# Editing a nanobody against a DUF1508 domain-containing protein

The target is a DUF1508 domain-containing protein from Oxalobacteraceae: MNDITASSEQYRGFTISVTPQKDNDDLWDFTYRLQRDGEPEAQAITRSRTLGGYAAPETACTAGLEVARTEVDNLLRP

The starting nanobody, numbered sequentially along its chain, is: QVQLVESGGGLVQPGGSLRLSCAASGFTASELELNQMGWFRQAPGQGLEAVAAILWISSITYYADSVKGRFTISRDNSKNTLYLQMNSLRAEDTAVYYCAADSSNGRFKPENMDYWGQGTLVTVSS

Predicted starting complex, target first:
Amino acid sequence: MNDITASSEQYRGFTISVTPQKDNDDLWDFTYRLQRDGEPEAQAITRSRTLGGYAAPETACTAGLEVARTEVDNLLRP
Amino acid sequence: QVQLVESGGGLVQPGGSLRLSCAASGFTASELELNQMGWFRQAPGQGLEAVAAILWISSITYYADSVKGRFTISRDNSKNTLYLQMNSLRAEDTAVYYCAADSSNGRFKPENMDYWGQGTLVTVSS
């Protein structure tokens, strides 16, 4: 089991959740989930991106939060 | 259809600089924003080595240890163009540099890339 503490925050009307996941090479990936306030869970966006992998789960979560915030900003662009 | 076109390679002295460009076309806006993109290089007789990569939607980057502090990856969203600024070049940086992009999930590795450029030769020699 990847013993993973997901990070969560409210950002511009979305709930962002980021879950770090340890891969077979002892590096960490992340998955983030975007759920717009007031929308059903089935419409949430889930994505994963890793580049070269992260050395610690906290670093993966920080990267995932940054990417997720950027995606929300792009979705809300006029 | 998606195309990646590299430019900016050439012959340069040790200690010199070059900037590689990778013009991306054929992506929809949402496709490009979800890509990880970057550069691989292949020296003669060697396999492909990841050099640098960026998550297009954000400023998050990755650099191979051999290039950290000397190379900088960046993007220009208005031109859909990826750049690699290569400073303090060394003979061991001599290689064909390939731009590549991946819209699927996973690590930045040659076997995961969906799209490849044609390659541009960088030669670092006196």

Every structure and binding outcome here comes from prediction, and none from measurement.

## Leu34→Tyr, Ile57→Phe and Ser58→Ala

What do Leu34→Tyr in CDR1 and Ile57→Phe and Ser58→Ala in CDR2 do to the starting design?

The new design ranks better and becomes the incumbent, the base for further edits. The start has no reliable placement on the target. Now Tyr34 rests against target Arg47 and Glu71 and hydrogen-bonds through its backbone to Arg49, while Phe57 covers the target's helical Val67, Thr70 and Glu71. Ala58 makes no lasting contact. The broad aromatic rings may anchor the binder, though no edit can be credited alone.

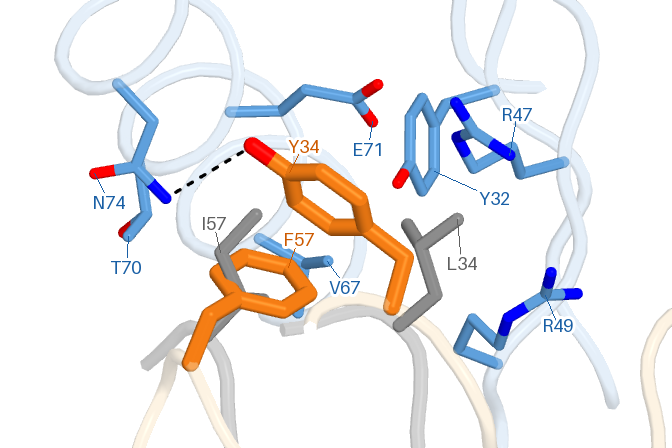
Leu34→Tyr and Ile57→Phe, with old side chains gray, new ones orange, and target residues including Arg47, Val67 and Glu71 blue. Here and below, any dashes link polar atoms that lie close in one sampled model; the text counts only contacts that most of the models share.

## Asn105→His

How does the design fare with Asn105→His in CDR3?

It ranks about the same, so the incumbent stays. Asn105 lies against target Arg47 and Ser48, hydrogen-bonding to Arg49 and the Ser48 backbone, whereas histidine only grazes Ser48 and Arg49. Binder Ser104 also loses its bond to target Arg49. A new backbone hydrogen bond between binder Gly106 and target Leu51 may compensate.

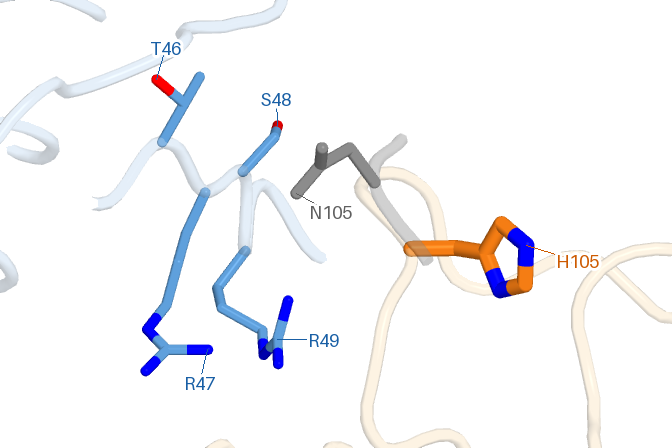
Asn105→His beside target Arg47, Ser48 and Arg49.

## Ser104→Gln and Asn105→Tyr

What happens when Ser104→Gln and Asn105→Tyr enlarge two neighboring side chains?

The pair is predicted to weaken binding. Both original residues hydrogen-bond to target Arg49, and the edited nanobody cannot be placed reliably. Crowding is a possible cause.

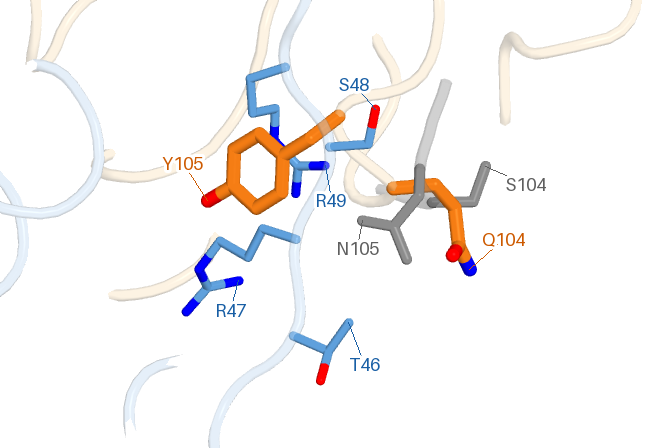
Ser104→Gln and Asn105→Tyr, overlaid on the incumbent's pose near target Arg47, Ser48 and Arg49.

## Tyr34→Trp, Leu55→Ile and Gly106→Ser

Where does a design with Tyr34→Trp, Leu55→Ile and Gly106→Ser rank?

It ranks worse, with no dependable model of the complex. In the incumbent, Tyr34 meets target Arg47 and Glu71, Leu55 meets target Arg49, Leu51 and Val67, and Gly106 pairs with the backbone of target Ser48. Any of the three changes in shape could disturb this fit.

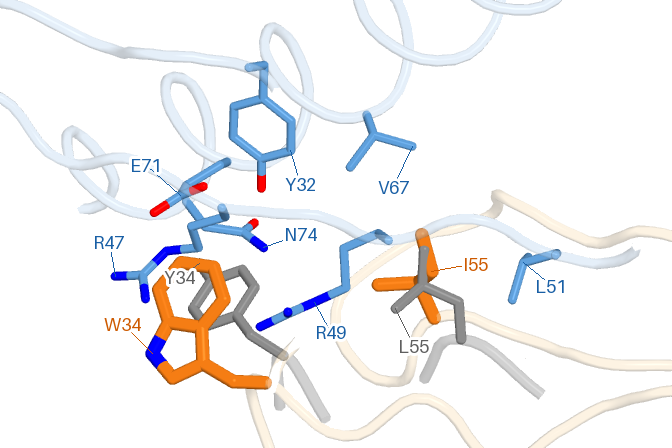
Tyr34→Trp and Leu55→Ile among target Arg47, Leu51, Val67 and Glu71.

## Leu55→Ile, Phe108→Leu and Lys109→Ile

Do Leu55→Ile, Phe108→Leu and Lys109→Ile help or hurt?

Together they are predicted to be harmful, and the binder's position becomes uncertain. Beforehand, Leu55 and Phe108 both touch target Leu51, and Lys109 forms a salt bridge with target Asp23. Isoleucine cannot supply that charge, although its share of the loss is unknown.

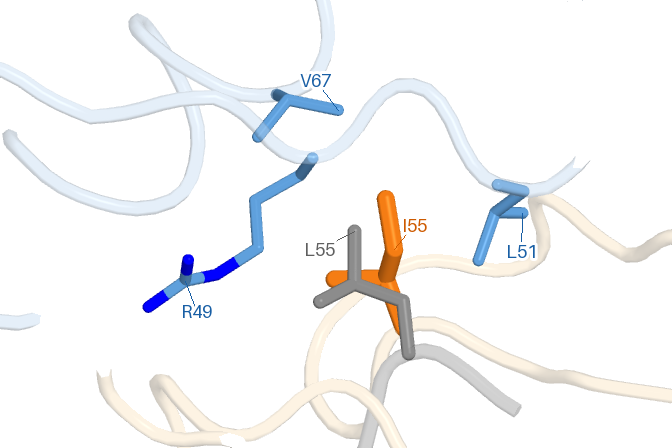
Leu55→Ile near target Arg49, Leu51 and Val67.

## Asn105→Thr, Gly106→Leu and Lys109→His

What follows from combining Asn105→Thr, Gly106→Leu and Lys109→His?

The design ranks far worse and lacks a convincing pose. The incumbent's Asn105 and Gly106 both hydrogen-bond to the backbone of target Ser48, a close approach that may leave no room for leucine. Histidine, being mostly neutral, is also probably a poorer partner than lysine for target Asp23.

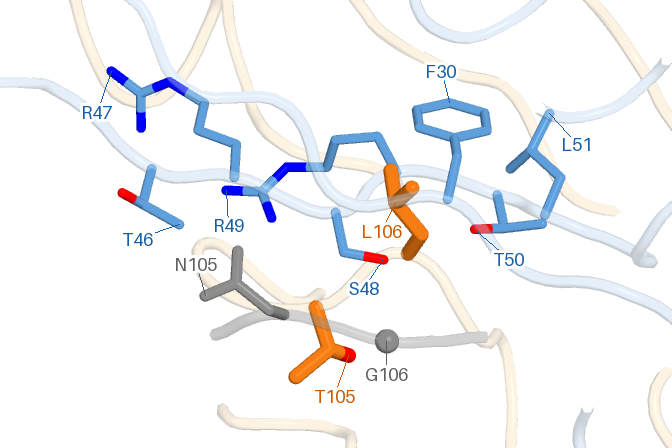
Asn105→Thr and Gly106→Leu, overlaid on the incumbent's pose near target Ser48, Arg49 and Thr50.

## Phe108→Tyr

Does the single hydroxyl added by Phe108→Tyr matter?

Yes, the edit is predicted to weaken binding. Phe108 packs against target Leu51 and shares a backbone hydrogen bond with it, while the tyrosine design has no trustworthy placement. A polar tip may be hard to accommodate at this hydrophobic contact.

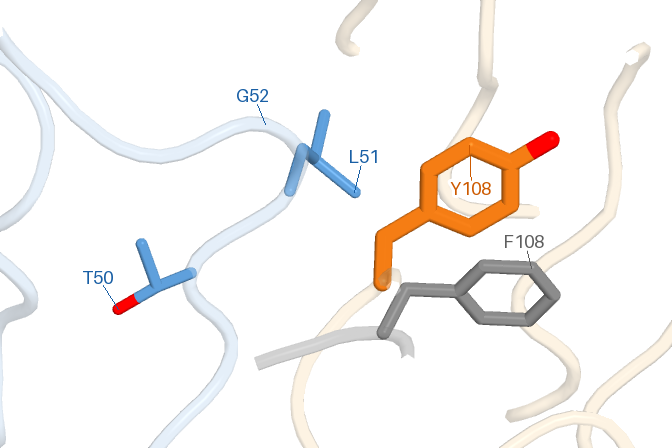
Phe108→Tyr beside target Thr50, Leu51 and Gly52.

## Gln36→Leu and Leu55→Tyr

How does a design carrying Gln36→Leu and Leu55→Tyr compare with the incumbent?

It ranks worse, and no clear binding arrangement emerges. Both original residues touch target Arg49 and Leu51, and Gln36 hydrogen-bonds to the Leu51 backbone. A leucine side chain cannot make that bond, and tyrosine may be too bulky at 55, so either edit could be responsible.

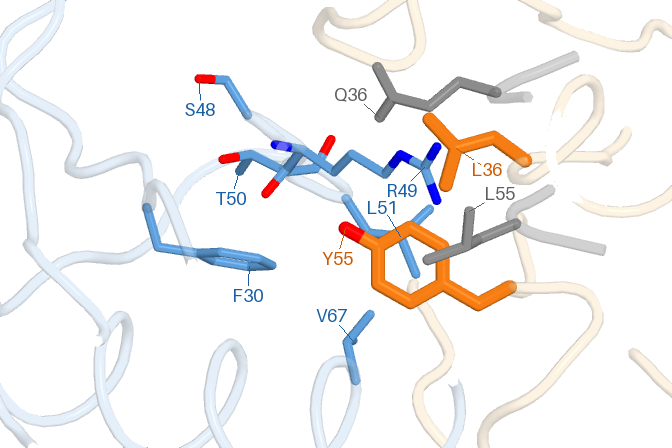
Gln36→Leu and Leu55→Tyr near target Arg49, Leu51 and Val67.

## Arg107→Gln

What is the effect of Arg107→Gln?

It is predicted to weaken binding greatly. Arg107 lies along the target loop from Thr50 to Gly53 and forms salt bridges with target Asp23, Asp25 and Asp29. With neutral glutamine, the complex cannot be modelled with confidence, suggesting that this acidic cluster needs a long, positive partner.

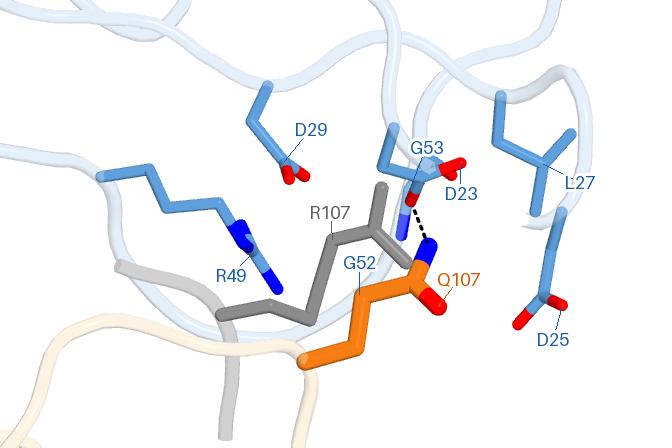
Arg107→Gln with target Asp23, Asp25 and Asp29.

## Ser104→Gln

How does Ser104→Gln fare alone?

The design ranks worse and has no reliable pose, so this edit may account for the earlier result with Asn105→Tyr. Ser104 bonds to target Arg49 through its backbone, which glutamine also has, so the contact alone does not explain the loss.

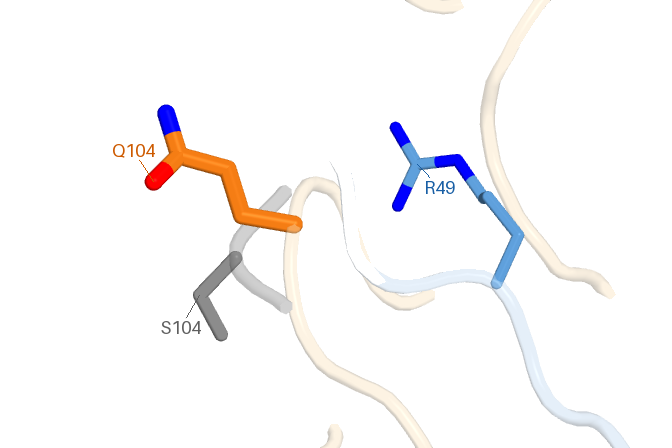
Ser104→Gln next to target Arg49.

## Asn105→Asp

What does a negative charge from Asn105→Asp do?

The edit is predicted to strengthen binding and is carried forward. Nearly identical to asparagine in shape, Asp105 keeps the packing against target Arg47 and Ser48 and the bond to the Ser48 backbone. The hydrogen bond to target Arg49 becomes a salt bridge, the likely source of the gain.

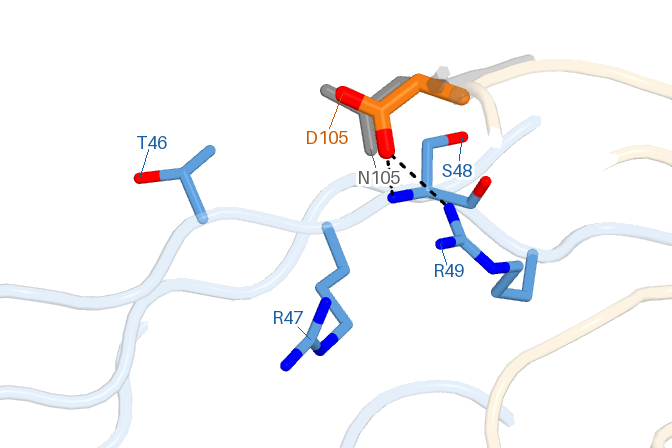
Asn105→Asp beside target Arg47, Ser48 and Arg49.

## Ser30→Glu and Asp102→Gln

How do Ser30→Glu in CDR1 and Asp102→Gln in CDR3 affect the ranking?

This design ranks better and becomes the incumbent. Ser30 has no consistent target contact, but Glu30 reaches target Arg47 to form a salt bridge. Position 102 has no stable target partner before or after. The new charge pair is a plausible cause, though the edits are not tested separately.

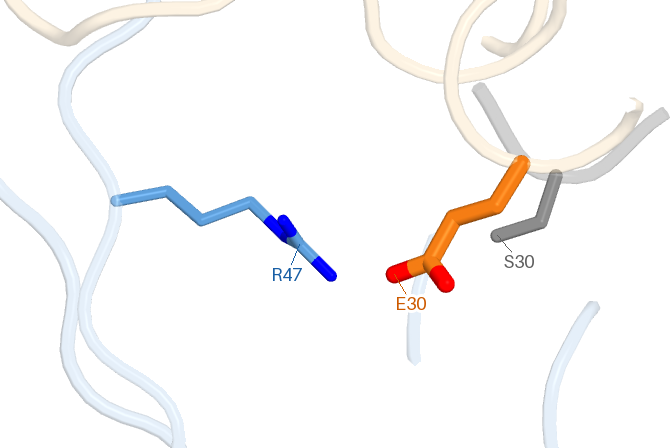
Ser30→Glu with target Arg47.

## Asn35→Ser, Ser59→Arg and Ser103→Thr

What comes of Asn35→Ser, Ser59→Arg and Ser103→Thr?

The set is predicted to be helpful, and all three edits are kept. Positions 35 and 59 make no lasting target contact in either design, and Thr103 retains serine's backbone bond to target Arg49. Binder Ala58 newly meets target Thr70, hinting at an indirect adjustment, but the contacts offer no clear explanation.

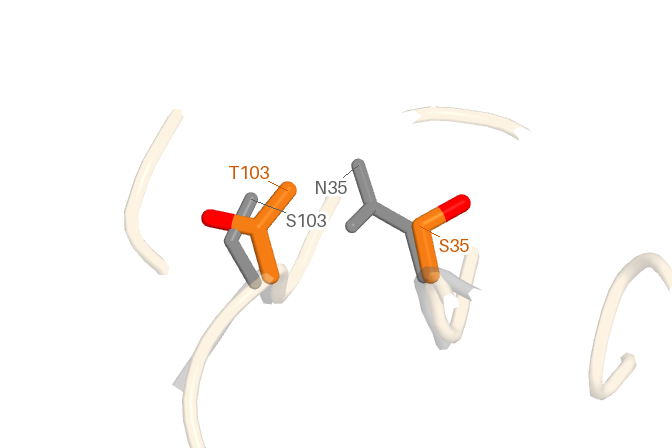
Asn35→Ser and Ser103→Thr, with no target residue near enough to draw.

## Gln36→Tyr, Arg107→Asn and Phe108→Leu

Where do Gln36→Tyr, Arg107→Asn and Phe108→Leu leave the design?

It ranks far worse, without a credible placement. In the current incumbent, Gln36 and Phe108 touch target Leu51 and bond to the Thr50 backbone, while Arg107 engages the three target aspartates. Given the result of Arg107→Gln, losing that charge could be enough.

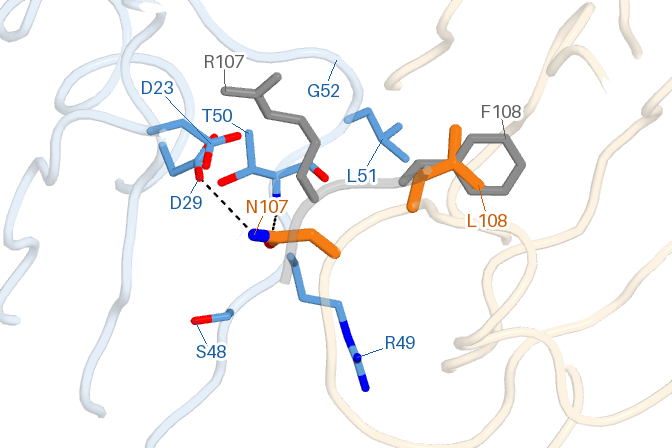
Arg107→Asn and Phe108→Leu near target Asp23, Asp29, Thr50 and Leu51.

## Ile60→Val

Does trimming one carbon with Ile60→Val change anything?

The edit is predicted to be harmless but brings no clear gain, so the incumbent keeps Ile60. Both side chains reach target Leu51, which suggests that either branched hydrophobic residue is sufficient.

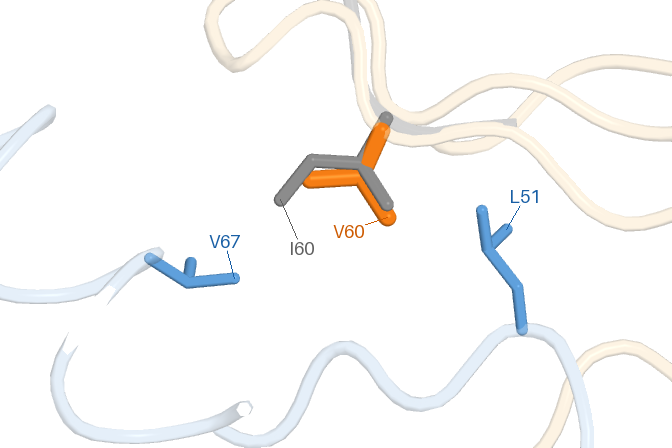
Ile60→Val with target Leu51 and Val67.

## Phe108→Leu

What does Phe108→Leu do by itself?

It is predicted to weaken binding. Leu108 still touches target Leu51, but its backbone hydrogen bond moves from target Thr50 to Leu51, and binder Arg107 gains a bond to the backbone of target Leu27. Since tyrosine also ranks worse, the site seems to prefer a side chain that is both aromatic and nonpolar.

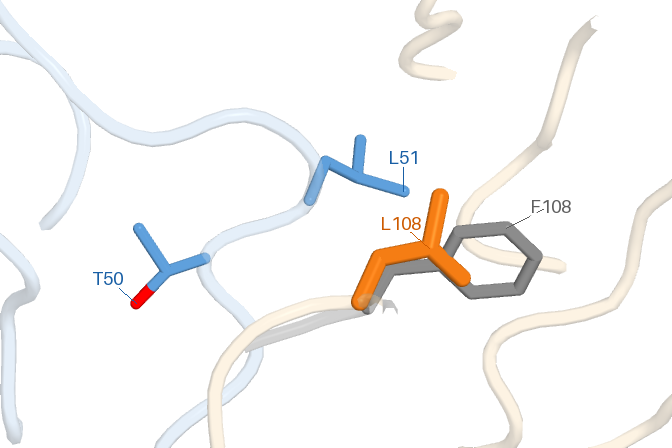
Phe108→Leu beside target Thr50 and Leu51.

## Leu55→Ile and Phe57→Ile

How does the design respond to Leu55→Ile and Phe57→Ile in CDR2?

It ranks far worse. Position 55 trades target Val67 for Leu51, position 57 trades target Val67 for Asn74, and binder Ile60 loses touch with target Leu51. Neither edited residue now covers Val67, so poorer hydrophobic packing against the target helix is a reasonable inference.

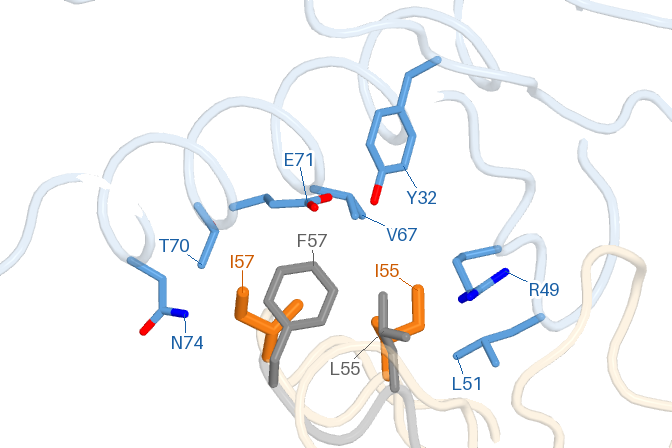
Leu55→Ile and Phe57→Ile among target Leu51, Val67, Thr70 and Asn74.

## Gln36→Ala, Phe57→Ile and Asp105→Asn

What results from Gln36→Ala, Phe57→Ile and Asp105→Asn?

The combination is predicted to be very harmful. Ala36 only brushes target Leu51, giving up glutamine's contacts with Arg49 and the Thr50 backbone. Ile57 keeps target Thr70 but loses Val67 and Glu71, and Asn105 turns the salt bridge with target Arg49 back into a hydrogen bond. Binder Ala53 replaces Ile60 against target Leu51. Several losses probably add up.

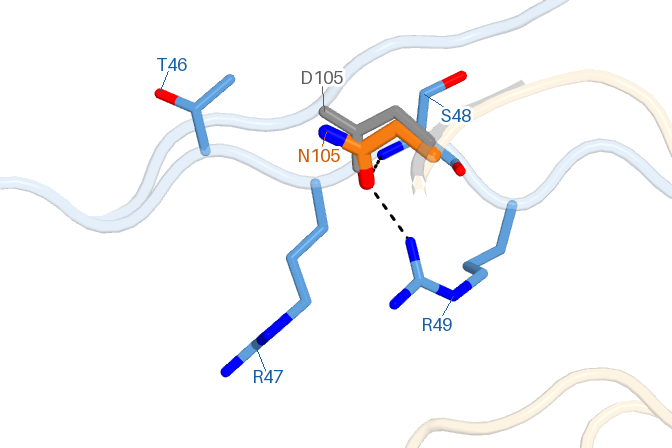
Asp105→Asn near target Arg47, Ser48 and Arg49.

## The resulting design and what the target favors

The best design carries Ser30→Glu, Leu34→Tyr, Asn35→Ser, Ile57→Phe, Ser58→Ala, Ser59→Arg, Asp102→Gln, Ser103→Thr and Asn105→Asp. It ranks far better than the start, and its interface is predicted with moderate confidence.

Its sequence is: QVQLVESGGGLVQPGGSLRLSCAASGFTAEELEYSQMGWFRQAPGQGLEAVAAILWFARITYYADSVKGRFTISRDNSKNTLYLQMNSLRAEDTAVYYCAAQTSDGRFKPENMDYWGQGTLVTVSS

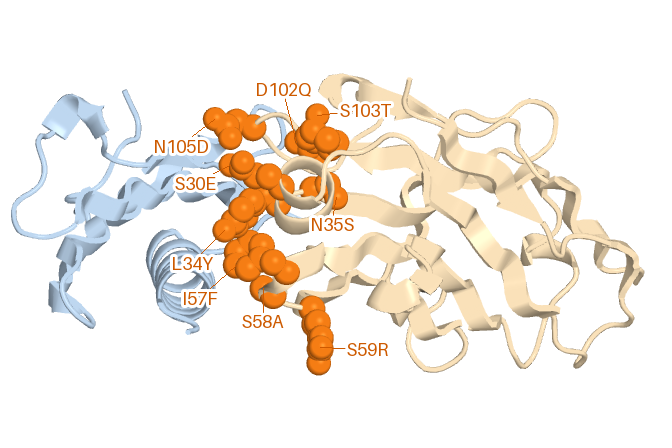
The whole final complex, with the target pale blue, the binder pale orange and side chains that differ from the start as orange spheres.

The predictions favor a binder that matches two oppositely charged regions. Binder Arg107, supported by Lys109, meets the acidic cluster around target Asp23, while binder Asp105 and Glu30 pair with target Arg49 and Arg47, respectively. Single edits support the charges at 105 and 107 most directly.

They also favor aromatic residues at binder positions 34 and 57 against the target helix, with Leu55 beside target Val67. Around target Leu51, they prefer binder Phe108 and the hydrogen-bonding Gln36, and accept isoleucine or valine at 60.

The predictions argue against neutralizing binder Arg107, placing glutamine at 104, or replacing Phe108 with leucine or tyrosine. Isoleucine at 55 or 57 and replacements for Gln36, Gly106 or Lys109 also look unfavorable, though that evidence comes only from combined edits.